# Substitutions in a minibinder against a bacterial antibiotic biosynthesis monooxygenase

Target sequence: MIFVIFEVVVHPEAMDKYLLLAAELKQELEKTPGFIRAQRFQSIGDECKLLSLSVWENEQAVDQWRQNLAHRLSQRQGHYELFASYTLSVAQKIRQYTQEERSQAPQDSQEFLHTSFNEKH

Starting binder: GVEDVYEAFERIARIFESEGTASRDGDTAILTVVIRGHRMEIVATEKPDGTFDFYFEHIDKDGRVVKEWADDITENQAAFAAVQNAIAFLLSAQ

Computed backbone of the complex, before any changes:
């Protein structure tokens, strides 16, 4: 499971249209093989700063999507500026758990020591 | 087909309100956006095999071509590319 984190600064005058277009993009992403989910967040300390999280089955799915994006956006370098600033991070899931789903949650030292000799699976 | 691509273009045009226009002529769908003197145009023409001739251009307020590309793509790629390029246009058009 792969997390893609996109951080961008959007000028105030473009924000409303950006948010509507980003919602349209999410609808198209949902048709992409290996896409799981996406969600967008706004920084509390900076209304112009947004974080978009997307979740993908594997790195191959992300690479196929990224290659399509790069191909469409970069045909005429030097005449095109996408964003004032952005950061894109690609991360692999190490662990995930919730209050209810605890199978990957850290175990305490006592439970770990007890299970390591007889019940470790 | 071109009808589904046109519907995607129309949704984008509505986001841009009076600055966006979507039109269709036969097998060709066109999306035009004009903001702050910048112009974006996307032209998608359906071919007999169901793929599309896709064209994008962005012209700045001085009449210079900022970005231009053309490709042969699928219907789903045309809808996706339209949204991606509209976002890039919005953020580039100062």
């Amino acid at each position: 499971m792969i997390f893609v984190i996109f951080e961008v600064v959007v000028h105030p005058e473009a924000m409303d249209k950006y948010l509507l277009l980003a919602a349209e993009l999410k609808q198209e992403l949902e048709k992409t093989p290996g896409f799981i989910r996406a969600q967008r967040f706004q920084s509390i300390g900076d209304e112009c700063k947004l974080l978009s999280l997307s979740v993908w089955e594997n790195e191959q799915a992300v690479d196929q999507w990224r290659q399509n994006l790069a191909h469409r956006l970069s045909q005429r370098q030097g005449h095109y500026e996408l964003f004032a600033s952005y950061t894109l991070s690609v991360a692999q899931k190490i662990r995930q758990y919730t209050q209810e789903e605890r199978s990957q949650a850290p175990q305490d030292s006592q439970e770990f020591l007890h299970t390591s000799f007889n019940e470790k699976h | 087909g071109v009808e589904d691509v046109y519907e995607a273009f129309e949704r984008i045009a509505r986001i841009f309100e009076s600055e966006g226009t979507a039109s269709r002529d036969g097998d060709t769908a066109i999306l035009t956006v004009v903001i702050r003197g910048h112009r974006m145009e996307i032209v998608a023409t359906e071919k007999p095999d169901g793929t599309f001739d896709f064209y994008f251009e962005h012209i700045d307020k001085d009449g210079r071509v900022v970005k231009e590309w053309a490709d042969d793509i699928t219907e789903n790629q045309a809808a996706f590319a339209a949204v991606q390029n509209a976002i890039a246009f919005l953020l580039s058009a100062q």

The site on the monooxygenase is mostly helical. Target residues Tyr18, Leu21 and Leu25 form a hydrophobic patch bordered by Lys17, Glu24 and Glu28, and both helices of the 94-residue binder lie against this region. The binder's fifth strand meets another stretch of the target, which carries Arg72, Arg76 and Tyr80.

However plausible they look, all structures and binding effects here are computed, not measured. Each mutant is compared with the parent sequence, meaning the best design up to that point.

## Leu91Asp

Q: What happens when Leu91, in the binder's second helix, becomes aspartate?

A: The mutant is predicted to bind far worse. Leu91 rests against target Tyr18, whereas the aspartate version has no reliable placement on the target. A likely cause is the cost of stripping water from a carboxylate in hydrophobic surroundings.

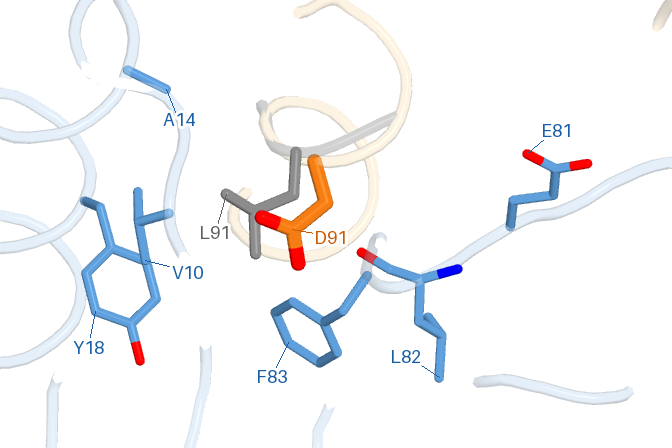
Leu91Asp overlaid on the parent pose, with the old side chain gray, the new one orange and target residues, including Tyr18 and Phe83, blue. Throughout, dashed lines are the polar contacts of just the one model drawn; the text counts only contacts that most of the models share.

## Gln84Asp

Q: How does aspartate fare in place of Gln84, on the same helix?

A: It underperforms badly in silico. Binder Gln84 touches target Leu69, and after the substitution no dependable complex emerges. A shorter, charged side chain probably sits poorly beside that leucine.

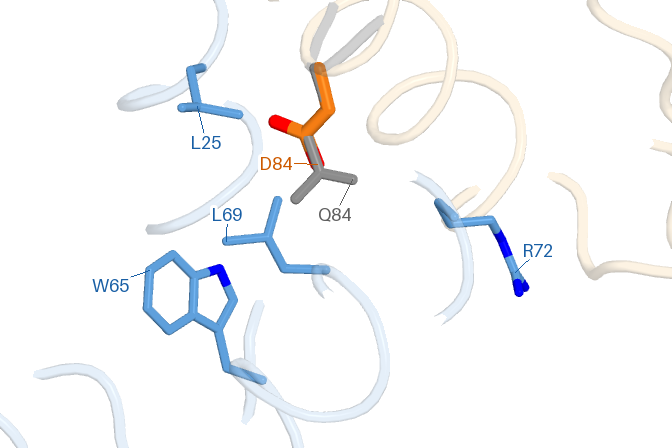
Gln84Asp overlaid on the parent pose, near target Leu25, Trp65, Leu69 and Arg72.

## Ala79Tyr

Q: What does enlarging the second helix's Ala79 to tyrosine do?

A: Predicted binding is about the same, so the parent sequence stays. Alanine only grazes target Glu28, while tyrosine lies against Glu24 and Glu28 and hydrogen-bonds to Glu24, including its backbone. Binder Leu90 meanwhile loses target Leu21, which may offset the gain.

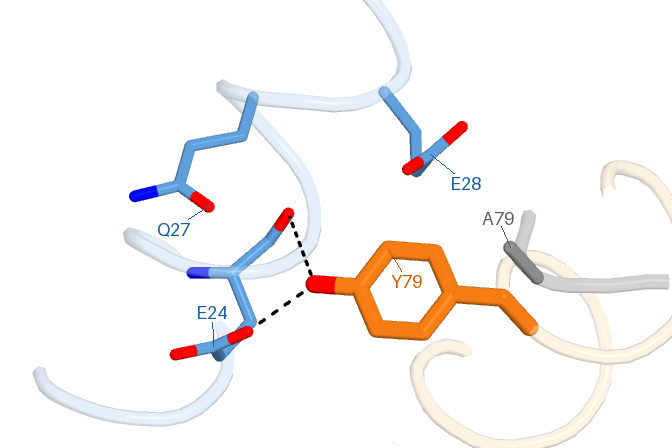
Ala79Tyr beside target Glu24, Gln27 and Glu28.

## Leu91Phe

Q: How does phenylalanine compare with leucine at binder position 91?

A: The calculation rates them about equally, and leucine is retained. The ring keeps target Tyr18 and reaches Val10, Ala14, Leu82 and Phe83. Binder His58 and Ser92 pick up target Tyr80, while binder Leu90 loses target Leu21. Taken with Leu91Asp, this suggests that hydrophobic character matters here more than size.

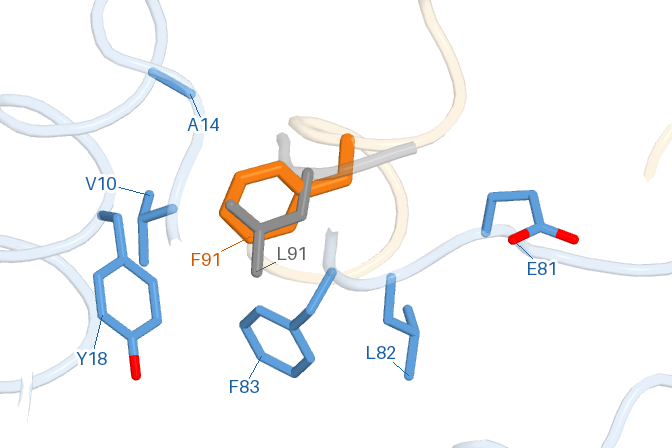
Leu91Phe among target Val10, Ala14, Tyr18, Leu82 and Phe83.

## Trp69Leu

Q: What follows when Trp69, on the binder's fifth strand, becomes leucine?

A: The modelled interface deteriorates sharply. Trp69 lies along target Arg72 and hydrogen-bonds to its backbone, but the mutant cannot be positioned with confidence. Leucine perhaps gives up that fit while offering nothing to complement arginine's charge.

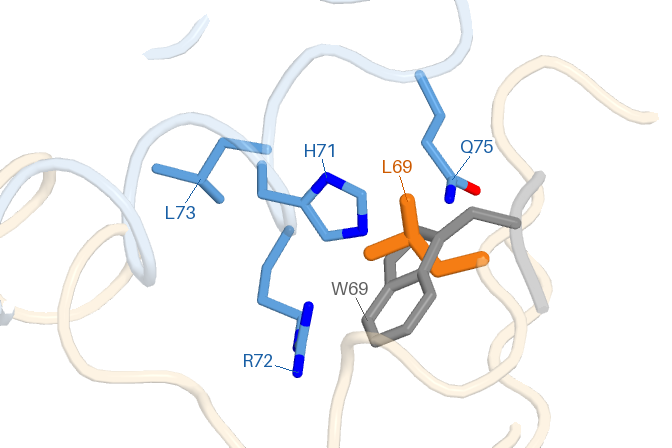
Trp69Leu overlaid on the parent pose, near target His71, Arg72, Leu73 and Gln75.

## Ile87Leu

Q: Does swapping Ile87 for leucine matter in the second helix?

A: The mutant performs much like the parent sequence in silico and is not kept. Both isomers contact target Tyr18, Leu21 and Leu25. Leucine adds target Ala22, and binder Glu19 gains a salt bridge to target Lys17. The patch seems to accept either branching pattern.

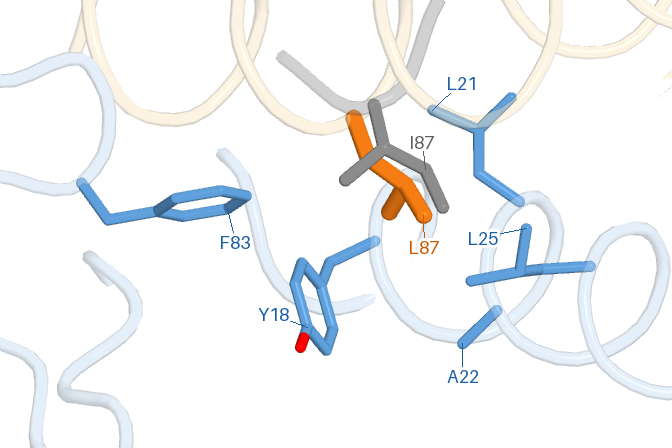
Ile87Leu facing target Tyr18, Leu21, Ala22 and Leu25.

## Asn76Leu

Q: What is the effect of leucine in place of Asn76, early in the second helix?

A: The calculation strongly disfavors it. Binder Asn76 has no persistent target partner, yet the mutant lacks a credible pose, so the contacts do not explain the result. Asparagine often stabilizes the start of a helix, which is one possible role here.

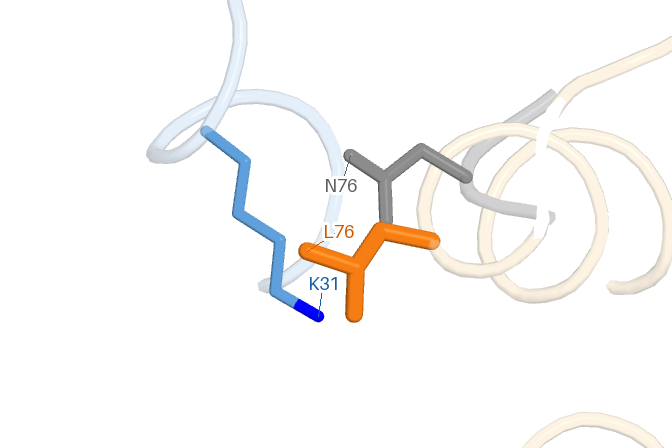
Asn76Leu overlaid on the parent pose, near target Lys31.

## Ile12Phe

Q: How does the binder respond when Ile12, in its first helix, becomes phenylalanine?

A: It is predicted to bind much worse. Ile12 only brushes target Leu21, and with phenylalanine the binding arrangement becomes uncertain. So light a contact explains little, though the ring may disturb the binder's own packing.

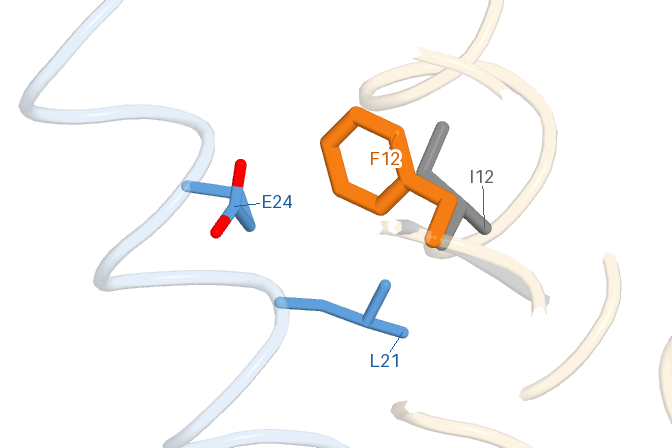
Ile12Phe overlaid on the parent pose, near target Leu21 and Glu24.

## Ala86Tyr

Q: What if Ala86, in the second helix, becomes tyrosine?

A: This mutant underperforms by a wide margin in silico. The alanine methyl group sits against target Leu21, and no convincing complex is found with tyrosine. There is probably too little room for a ring.

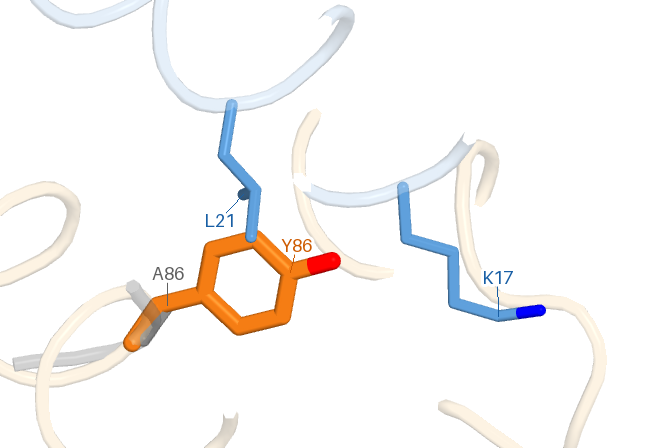
Ala86Tyr overlaid on the parent pose, beside target Lys17 and Leu21.

## Ile15Leu

Q: What does exchanging the first helix's Ile15 for leucine do?

A: The mutant is predicted to bind worse. Ile15 nestles among target Lys17, Leu20 and Leu21, while the leucine version has no well-defined pose. Since both residues are similarly hydrophobic, shape is the likelier cause.

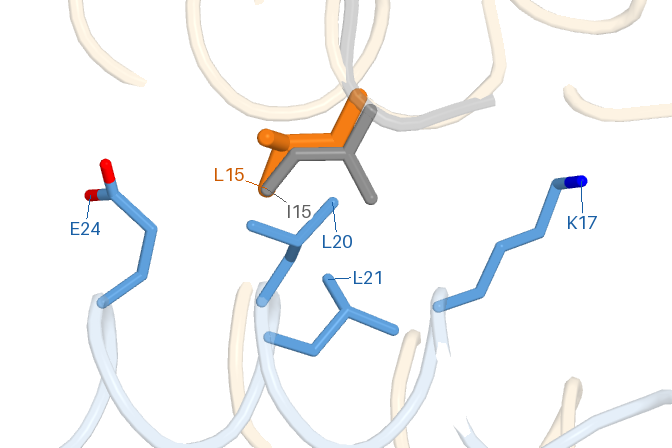
Ile15Leu with target Lys17, Leu20, Leu21 and Glu24.

## Trp69Glu

Q: How does glutamate fare in place of binder Trp69?

A: It outperforms tryptophan in silico, and this mutant becomes the parent sequence. The tryptophan's contacts with target Arg72 disappear, and Glu69 finds no consistent partner. The pose shifts, however: binder Glu17 forms a salt bridge with target Lys17, and target Arg76 gains packing from binder Phe56 and a hydrogen bond from binder His58. The benefit may come from this repositioning, or from bringing negative charge toward an arginine-rich surface, which leucine cannot do.

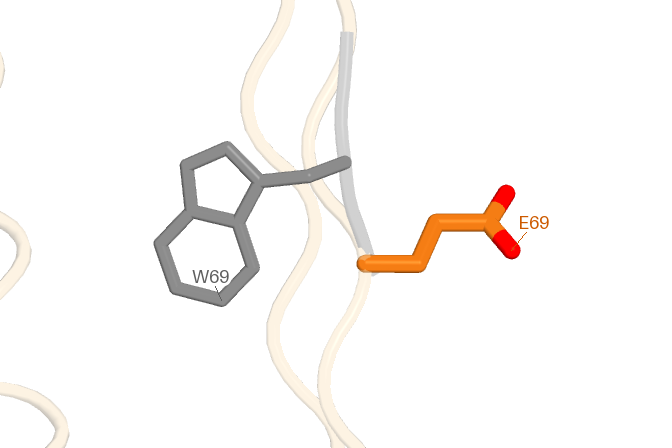
Trp69Glu with the old binder overlaid on the new pose and no target residue near enough to draw.

## Phe80Ile

Q: What happens when Phe80, in the binder's second helix, becomes isoleucine?

A: The modelled interface improves, and Phe80Ile is carried forward with Trp69Glu. Phenylalanine contacts target Leu25, Glu28, Leu29 and Trp65, of which isoleucine keeps only Glu28. Binder Arg11 gains a salt bridge to target Glu28, and binder Asn76 hydrogen-bonds to target Thr32 and the Glu28 backbone. Farther along, binder Leu91 and Gln94 lose target Val8 and Val9, respectively. The smaller side chain may let the start of the helix settle more closely.

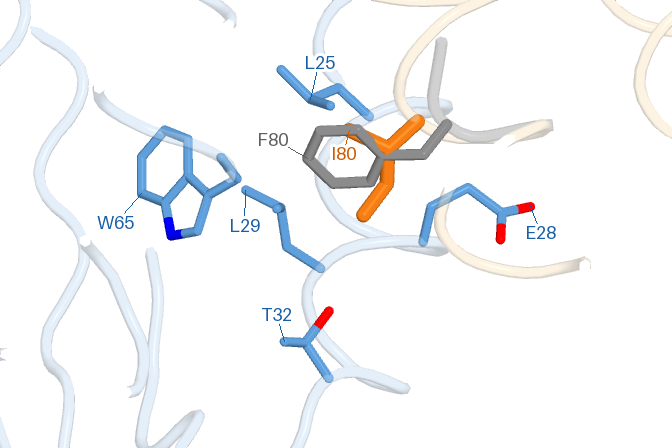
Phe80Ile among target Leu25, Glu28, Leu29, Thr32 and Trp65.

## Ile73Tyr

Q: What comes of replacing Ile73, on the fifth strand, with tyrosine?

A: The substitution is heavily disfavored by the calculation. Binder Ile73 makes no lasting target contact, and the mutant has no trustworthy pose. The interface contacts leave this unexplained.

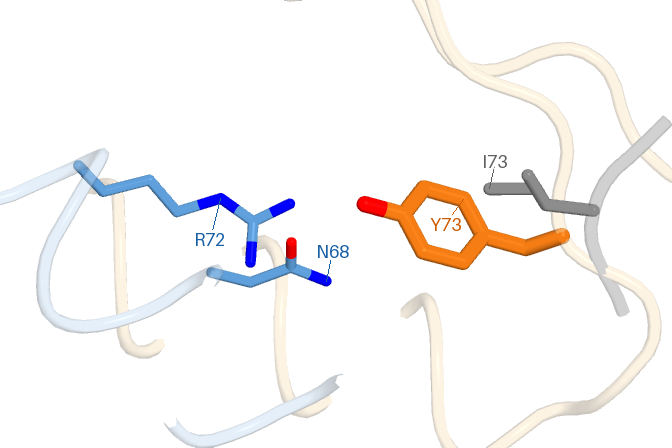
Ile73Tyr overlaid on the parent pose, near target Asn68 and Arg72.

## Ile15Gln

Q: How does glutamine perform in place of binder Ile15?

A: Predicted binding is far worse. Isoleucine's packing against target Lys17, Leu20 and Leu21 gives way to an uncertain placement. A polar amide presumably covers those leucines poorly, adding to the sensitivity to shape that Ile15Leu suggests.

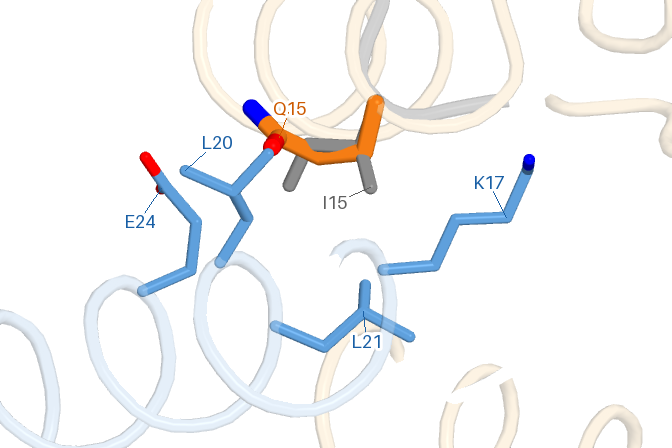
Ile15Gln overlaid on the parent pose, beside target Lys17, Leu20 and Leu21.

## Ala78Val

Q: What does valine do in place of the second helix's Ala78?

A: The modelled interface is essentially unchanged, and alanine stays. Neither residue engages the target consistently, which probably accounts for the indifference.

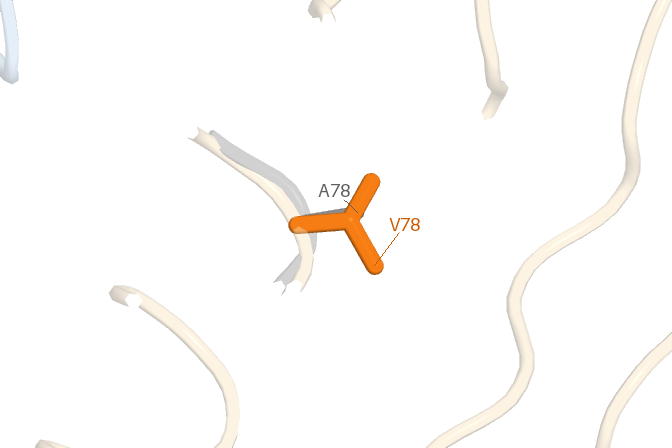
Ala78Val, with no target residue close enough to show.

## Ile15Leu in the Trp69Glu + Phe80Ile background

Q: How does Ile15Leu behave in the current parent sequence?

A: It again underperforms in silico. Leucine holds target Leu20 and Leu21 but lets go of Lys17. The salt bridges from binder Arg11 to target Glu28 and from binder Glu17 to target Lys17 also vanish. Isoleucine's branch near the backbone may help seat the first helix.

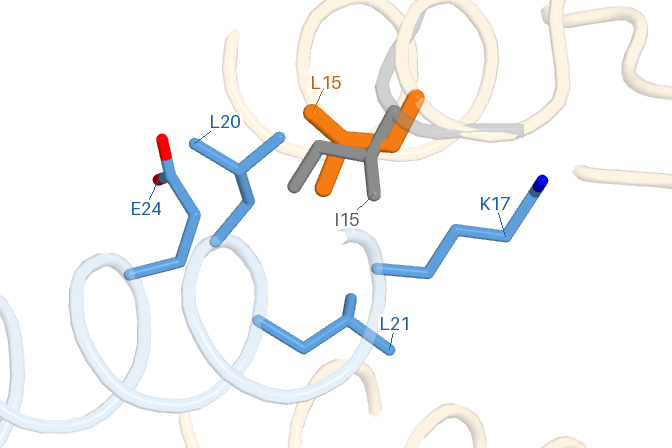
Ile15Leu beside target Lys17, Leu20, Leu21 and Glu24.

## Lys67Arg

Q: What changes when Lys67, on the fifth strand, becomes arginine?

A: The calculation shows no clear preference, so lysine remains. Either side chain merely skims target Gln75, and binder Ile12 loses target Leu21 in the mutant. Exchanging one long positive residue for another apparently matters little.

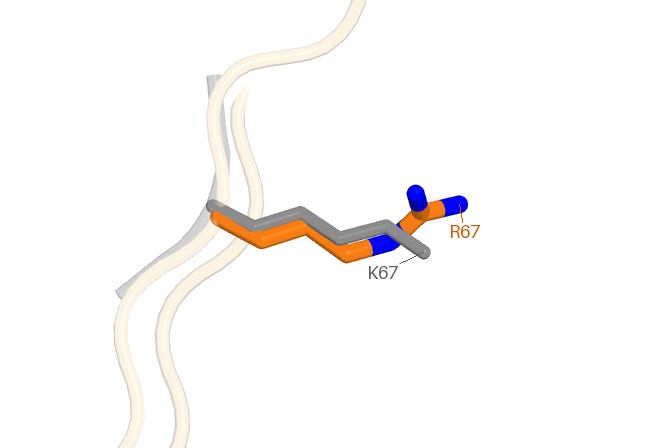
Lys67Arg, with no target residue within drawing distance.

## Gln84Ile

Q: How does isoleucine compare with glutamine at binder position 84?

A: It is predicted to bind about as well and is not adopted. Gln84 now touches target Leu25 and Leu69 and hydrogen-bonds to Arg72, whereas isoleucine lies against target Asn68, Leu69 and Arg72. Binder Glu68 picks up target Arg72 and Gln75, binder Asn85 hydrogen-bonds to target Arg72, and binder His38 loses target Tyr80. The position seems to tolerate different neutral residues more readily than the aspartate tried earlier.

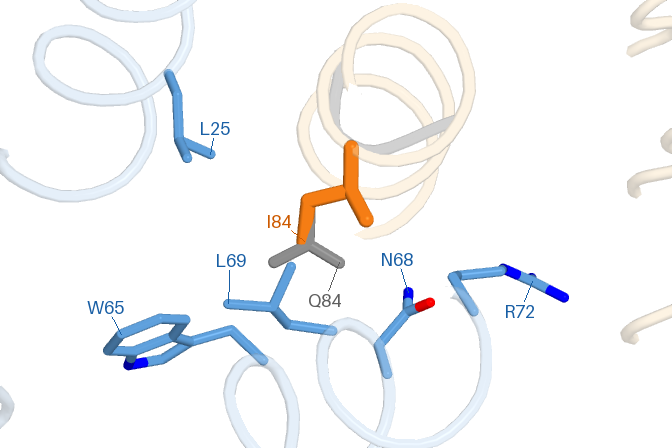
Gln84Ile among target Leu25, Trp65, Asn68, Leu69 and Arg72.

## Lys67Asp

Q: What happens when binder Lys67 becomes aspartate?

A: The mutant is predicted to bind far better and becomes the parent sequence. Where lysine scarcely reaches target Gln75, aspartate forms salt bridges with target Arg72 and Arg76 and fits against Gln75 and Arg76. Binder Phe56 moves from target Arg76 to Arg72, and binder His58 settles against target Arg76.

There are apparent costs: binder Ile12 and Arg64 lose target Leu21 and His79, respectively, and binder Arg11 approaches the like-charged target Lys31. Since arginine at position 67 changes little, charge complementarity is the likeliest source of the gain.

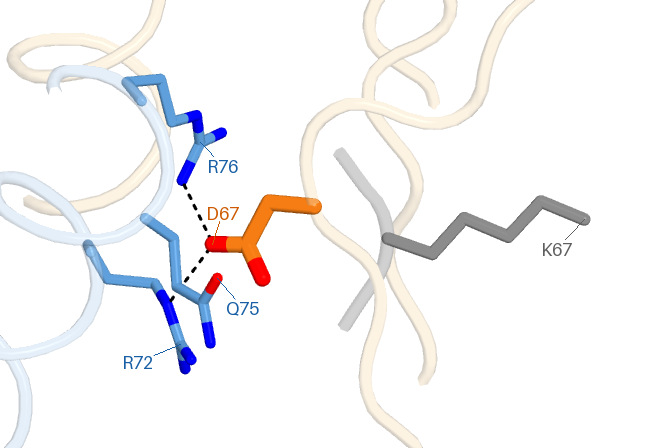
Lys67Asp with target Arg72, Gln75 and Arg76.

## Lys67Asp + Trp69Glu + Phe80Ile

The best design in the series carries these three substitutions. It far outperforms the starting binder in silico, and its interface is predicted with confidence.

Final binder: GVEDVYEAFERIARIFESEGTASRDGDTAILTVVIRGHRMEIVATEKPDGTFDFYFEHIDKDGRVVDEEADDITENQAAIAAVQNAIAFLLSAQ

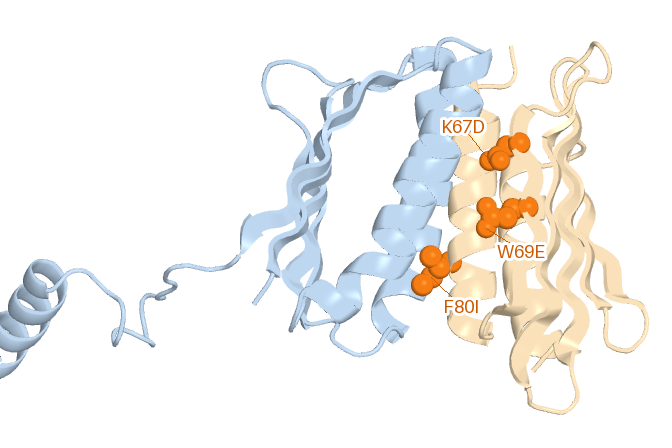
The final complex, with the target pale blue, the binder pale orange and the side chains from Lys67Asp + Trp69Glu + Phe80Ile as orange spheres.

## What this target wants from a binder

The predictions favor an acidic fifth strand facing the target's arginines. In the final model, binder Asp67 pairs with target Arg72 and Arg76, and binder Glu69 also forms a salt bridge with Arg72. Binder Phe56 and His58 lie against the same arginines.

They also favor well-fitted hydrophobic side chains over target Tyr18, Leu20, Leu21 and Leu25. Binder Ile15, Phe16, Val83, Ala86, Ile87 and Leu90 cover this patch. Among the residues tried, isoleucine is preferred at binder position 15 and alanine at 86, while 87 accepts isoleucine or leucine and nearby 91 accepts leucine or phenylalanine. At 80, isoleucine is favored over phenylalanine, with binder Asn76 and Arg11 supplying polar links around target Glu28.

The calculations argue against aspartate at binder positions 84 and 91, glutamine or leucine at 15, leucine at 69 and 76, and the aromatic rings tried at 12, 73 and 86. Extra contacts alone do not ensure better predicted binding, and a residue that hardly meets the target is not necessarily free to change.